# Mutating a minibinder against a thioredoxin domain

The target was a thioredoxin domain-containing protein from Lactobacillaceae, possibly one domain of a longer chain. Its site spanned two helical stretches, nearby loops and the N-terminus.

Target sequence: MEFYQPSKHTDAQLQAAIQDHPKVIVFLQADWCGDCKAIKPFVKELRQLAEQKGAFWIDADRDANIEFAKEQGLRGIPAFILFDQGQQKAHIGNGERLAPQAVQAWLAQEL

Starting minibinder, 73 residues: GRMSREEVQRLRDEEYDEFEEEYERSKEAFEREMARRGEDGEEAYQEFMRIWWRRMERFVDEKEREYERLLNQ

Modelled complex:
């Protein structure tokens, strides 16, 4: 059984992805975060949806990427952040439990 | 308490993995059924996701309280 496992990246790799692609979704999470663990089984299909709409998907870790996370002005995790032409256009997630359907609707709206 | 932090973490990881295995098996069975019927599956898929999200929410609420009790025994 193949589970979705968020990949690790440096802040430099995140910045490069944001610069190199017209639209980027960053999934910001952490293994200790219960709400992140709750949505995780559903993220595989959210990623597929985003990719089908032309976005590049990259995972980020709140602790490993703490400086990146601080720069984004987020109120908590899990969070999904849309970058358009290198600039943050929108995000969803505020540290409260986040339903996969809410993310799905947000992706449909923003992409 | 009776269980160490490390033991509770292993139990937590194991139980979340078990939930994810059930979800993935159910999703595979759902996808096979939709393919067999040859119908558009969007409404059915949204209902499938809603049901499993509710199950996850109950799982998290019950289990995180249980883990907290085990740590504070």
């Amino acid at each position: 059984m193949e589970f979705y496992q968020p990949s690790k990246h440096t802040d430099a790799q995140l910045q490069a992805a944001i610069q190199d692609h017209p639209k980027v979704i960053v999934f910001l999470q952490a293994d200790w975060c219960g709400d992140c663990k709750a949505i995780k089984p559903f993220v595989k299909e959210l990623r597929q949806l985003a990719e089908q709409k032309g976005a590049f998907w990259i995972d980020a870790d709140r602790d490993a990427n703490i400086e990146f996370a601080k720069e984004q002005g987020l109120r908590g995790i899990p969070a999904f952040i849309l970058f358009d032409q290198g600039q943050q256009k929108a995000h969803i997630g505020n540290g409260e439990r986040l339903a996969p359907q809410a993310v799905q609707a947000w992706l449909a709206q923003e992409l | 308490g009776r269980m160490s932090r490390e033991e509770v973490q292993r139990l937590r990881d194991e139980e979340y993995d078990e939930f994810e295995e059930e979800y993935e098996r159910s999703k595979e069975a759902f996808e096979r059924e939709m393919a067999r019927r040859g119908e558009d599956g969007e409404e059915a898929y949204q209902e499938f996701m809603r049901i499993w999200w509710r199950r996850m929410e109950r799982f998290v609420d019950e289990k995180e309280r249980e883990y907290e009790r085990l740590l504070n025994q």

Binder helix 1 initially ran past target M1, F3, K37, K40, P41, F42 and E45, while helix 2 covered target A38, P41, F42, R97 to Q101, and Q104. All structures, and all verdicts on whether binding rose, fell or held, were computed rather than measured. Each step mutated the incumbent, the best design so far.

## The target's N-terminus and the surface around F42 and E45

Step 1 combined E24M, R25Q and E57V and scored far below the starting design. Binder M24 kept the glutamate's contact with target M1 but lost F3, Q25 gave up a glancing contact with target M1, and V57 still lay against target R97. Other helix 1 contacts disappeared, including the salt bridge from binder E20 to target K40. No single mutation could be blamed.

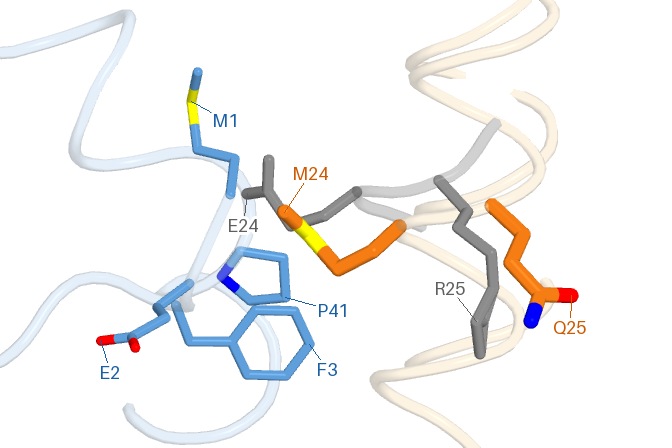
E24M and R25Q near target M1, F3 and P41, with old side chains gray, new ones orange and target residues blue. Only one of the repeated predictions is pictured each time, with dashes for its possible hydrogen bonds; the discussion ignores those that don't recur across predictions.

Step 2, Y45F, was predicted to boost binding and became the incumbent. The tyrosine had only grazed target E45, whereas the phenylalanine packed against it, perhaps because losing the hydroxyl let the ring settle along the glutamate's carbon chain. Binder R25 also settled against target M1, and binder M49 gained a backbone hydrogen bond with target Q101.

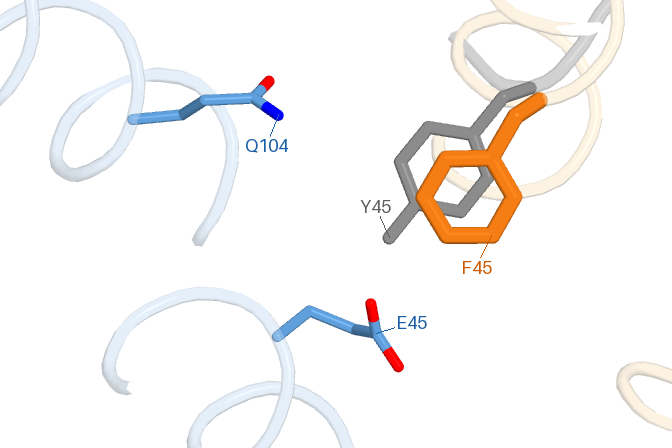
Binder Y45F beside target E45 and Q104.

Step 3 added E21A, M49F and I51E and scored above the incumbent, so all three were carried forward. Binder M49 had touched target F42 and P100; F49 kept both and reached E45 and Q104, though the hydrogen bond to Q101 went. Binder A21 retained target F3 but not M1, position 51 made no lasting contact either way, and binder E20 gained a hydrogen bond to the backbone of target Y4. The ring's broader coverage was a plausible cause of the gain, but it was not isolated.

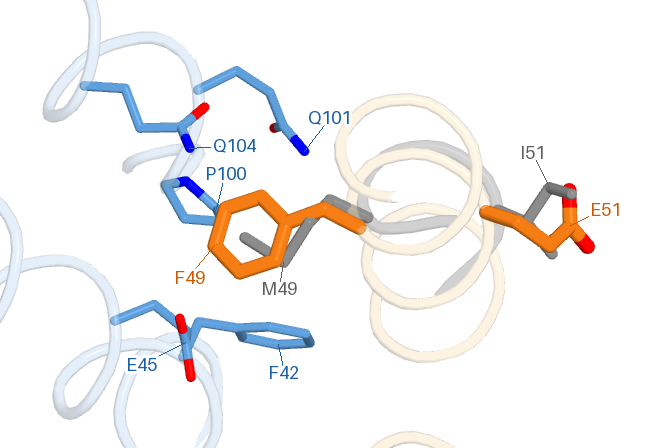
M49F and I51E, with target F42, E45, P100 and Q104.

## The helix faces around target K37 to E45

In step 4, Y23D, F45A and D61E together scored far below the incumbent. The binder adopted a different pose. Its Y23 had rested on target P41 and F42, while D23 merely brushed target M1 and F3. Binder A45 lost target E45, and binder E61 lacked the aspartate's salt bridge to target R97. Removing two rings and an ion pair probably left too little to hold the original arrangement.

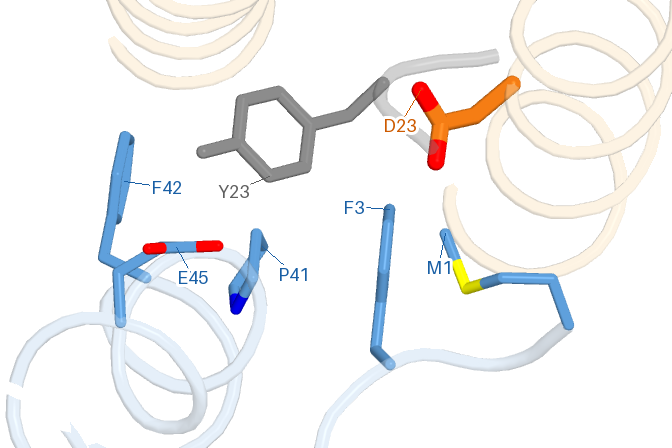
Y23D with target M1, F3, P41 and F42.

Step 5, E20L, was predicted to diminish binding sharply, and the binder could not be placed reliably. Binder E20 had packed against target F3 and P41, hydrogen-bonded to the Y4 backbone and paired with K40. Leucine offered hydrocarbon for packing but could make neither polar interaction, which suggested that the carboxylate mattered.

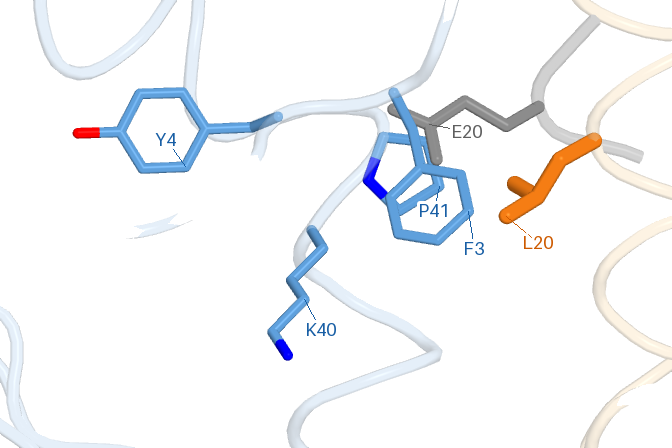
E20L among target F3, Y4, K40 and P41.

Step 6 introduced Y16W, Y23T and R50H, and the variant scored far below the incumbent. No trustworthy pose emerged. Previously, binder Y16 had lain against target K37, binder Y23 had covered target P41 and F42, and binder R50 had skimmed target Q101. The two tyrosine mutations seemed the likelier causes, though their effects were inseparable.

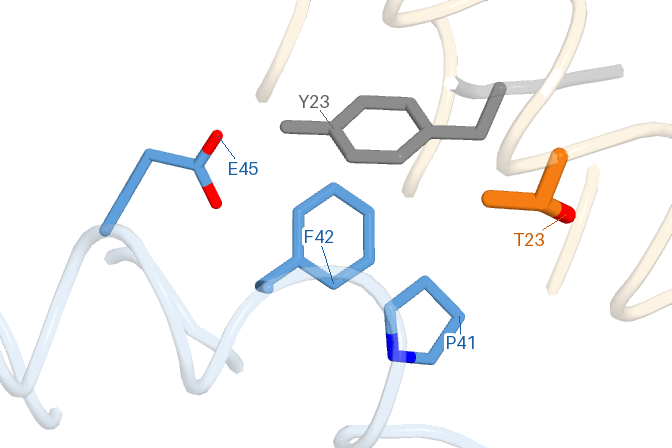
Y23T beside target P41, F42 and E45.

Q9N, Y23K and E57I, in step 7, were predicted to diminish binding greatly. Binder K23 still touched target P41, hydrogen-bonded to its backbone and formed a salt bridge with target E45, but it missed F42. Binder I57 lost the packing and salt bridge with target R97, and N9 lost a faint contact with target K37. Binder E20 also lost both polar links. The new lysine interactions apparently could not offset these losses.

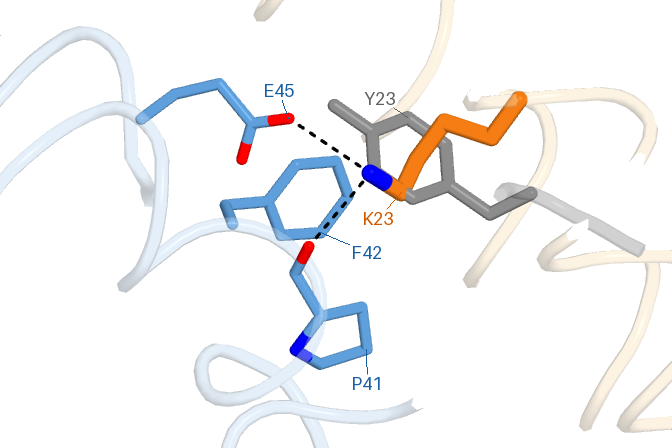
Y23K beside target P41, F42 and E45.

Step 8, M56Y, scored far below the incumbent. The binder's methionine had nestled among target A38, P41 and F42, and the tyrosine variant had no dependable pose. A rigid, wider ring probably did not fit a space that a flexible chain could follow.

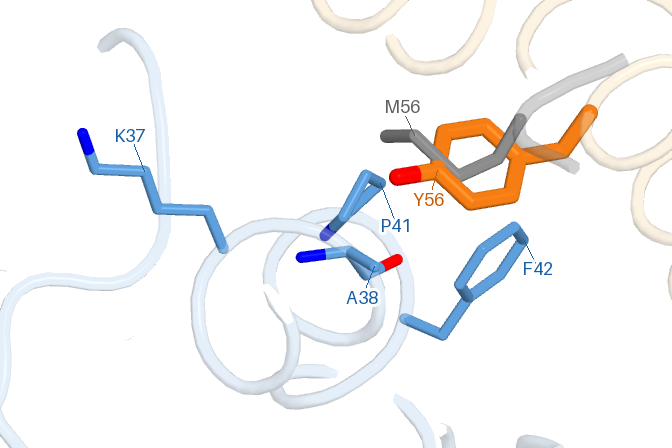
M56Y near target K37, A38, P41 and F42.

Step 9 made F45L, which scored below the incumbent. Leucine did not maintain the ring's contact with target E45, possibly for lack of reach or flat surface. The hydrogen bond from binder E20 to target Y4 also went, as did the contact between binder W53 and target Q101.

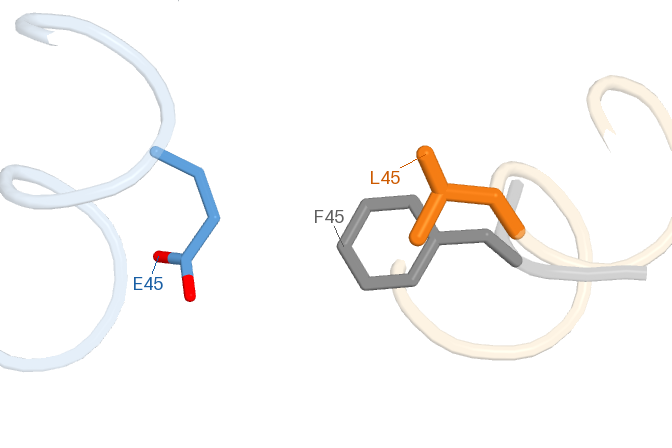
Binder F45L opposite target E45.

For step 10, Y16S was predicted to diminish binding substantially, and the binder's placement became uncertain. Binder Y16 had packed against target K37. Aromatic rings can cover a lysine's long aliphatic stem, and serine was probably too small to do so.

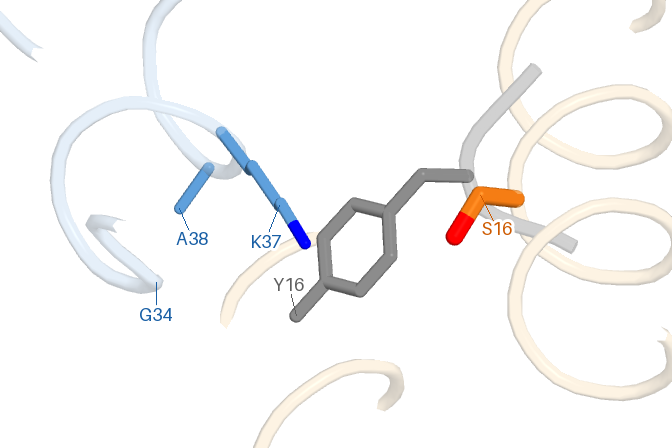
Y16S near target G34, K37 and A38.

## The K37 edge and the patch between target F42 and P100

Step 11, with R12E, E31K and R50A, scored level with the incumbent and was not kept. Binder R12 had leaned on target K37; E12 formed a salt bridge with it, but binder D13 lost its own, so one ion pair seemed simply to replace another. Binder position 31 still had no steady contact, and position 50 still only skimmed target Q101.

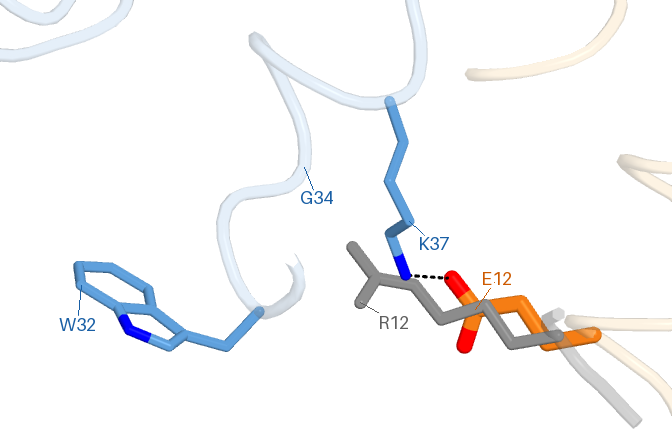
R12E near target W32, G34 and K37.

Step 12 brought E20D, S26A and F49L, which together scored far below the incumbent. Binder D20 still touched target F3 and P41 but, one carbon shorter, lost the links to Y4 and K40. Binder L49 kept target F42 while losing E45, P100 and Q104. Binder position 26 had no steady contact in either form, and V60 gained one with target R97. Either shortened side chain could have explained the drop.

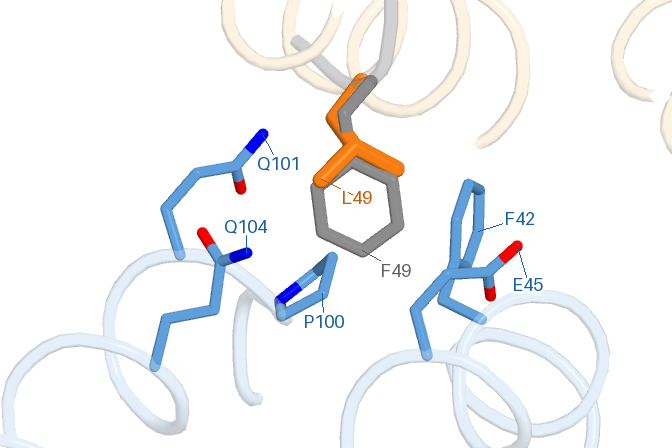
F49L with target F42, E45, P100 and Q104.

In step 13, R12S, R25L and F49Y were predicted to leave binding about unchanged, and the incumbent stayed. Binder Y49 preserved the phenylalanine's packing and added a hydrogen bond to the backbone of target F42. Binder S12 hydrogen-bonded to target K37 in place of arginine's packing, and binder L25 kept target M1. The bond from binder E20 to target Y4 disappeared, suggesting that it was dispensable in this combination.

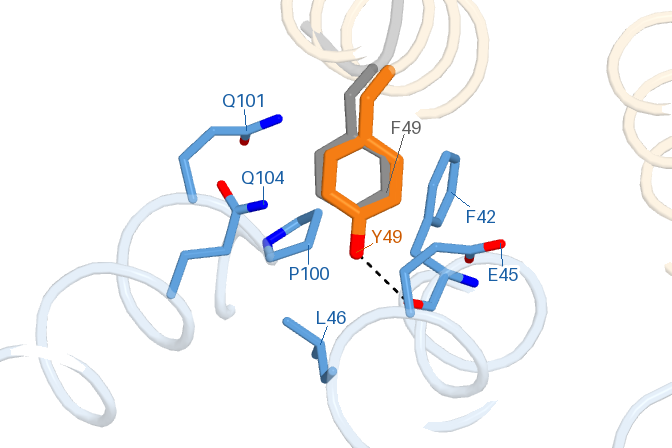
F49Y with target F42, E45, P100 and Q104.

## From target F3 across A38 to the R97 loop

D13W, D17P and E57L made up step 14 and scored far below the incumbent, with no reliable pose. The mutations removed the acids that had paired with target K37 (binder D13) and target R97 (binder E57). Binder D17 had touched target F3, and proline there may also have distorted helix 1, since it lacks a backbone hydrogen-bond donor.

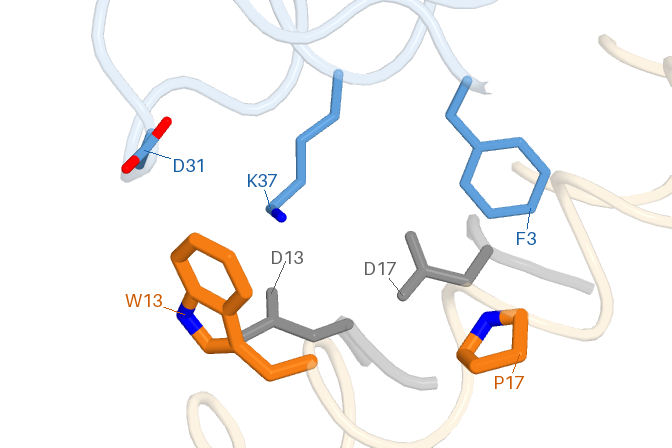
D13W and D17P near target F3, D31 and K37, with the variant laid onto the earlier design's pose.

Step 15, M56W, was predicted to diminish binding severely. As with tyrosine, no credible complex resulted. The two single mutations together suggested that the space against target A38, P41 and F42 was too tight for a bulky aromatic.

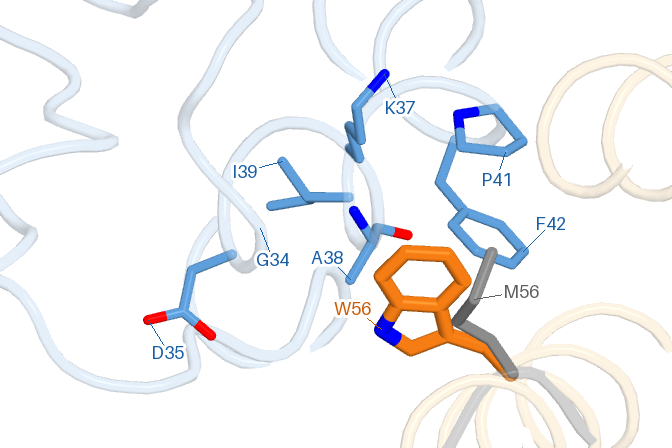
M56W near target A38, P41 and F42, with the variant superimposed on the earlier design's pose.

Step 16 combined A21E, R50N and W53M and scored far below the incumbent. Binder W53 had spanned target A38, F42 and R97 through Q101, whereas M53 reached only F42, P100 and Q101. Binder E21 still touched target F3, and N50 still grazed target Q101. Among other shifts, binder F49 lost target P100 and binder E20 lost its bond to target Y4. Losing the broad indole was the likeliest cause, though it was not tested alone.

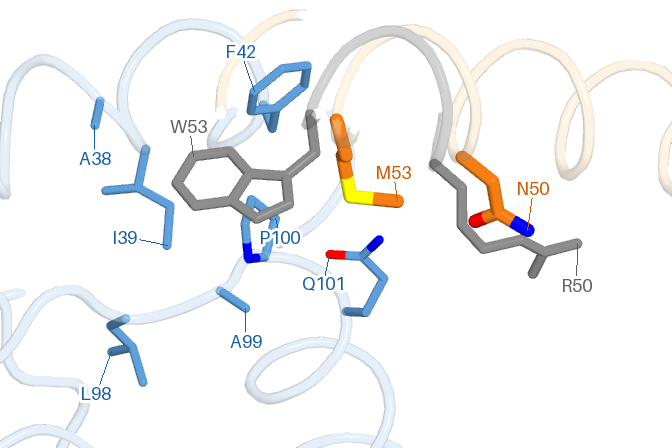
W53M and R50N near target A38, F42 and L98 to Q101.

## The whole interface

The best design came from step 3. It carried E21A, Y45F, M49F and I51E, scored above the start and had a confidently predicted interface.

Final sequence: GRMSREEVQRLRDEEYDEFEAEYERSKEAFEREMARRGEDGEEAFQEFFREWWRRMERFVDEKEREYERLLNQ

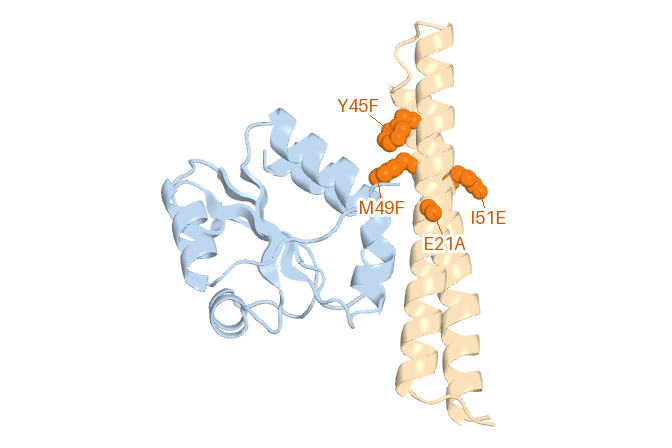
The final complex, with the target pale blue, the binder pale orange and side chains that differ from the start as orange spheres.

The predictions favored a hydrophobic center around target A38, P41, F42 and P100. On the binder, this meant flexible methionine at 56 and, on evidence from combined mutations, tyrosine at 23, tryptophan at 53 and phenylalanine or tyrosine at 49. On the flanks they favored binder Y16 against target K37, binder F45 against target E45, and a glutamate at binder position 20, long enough to reach target K40. Binder acids facing target K37 and R97 accompanied the best design, though their individual worth remained untested.

Binder positions 12, 25, 31 and 50 tolerated change in some combinations. The predictions argued against bulky rings at 56, removing the carboxylate at 20, and trading the interface aromatics for smaller or charged side chains.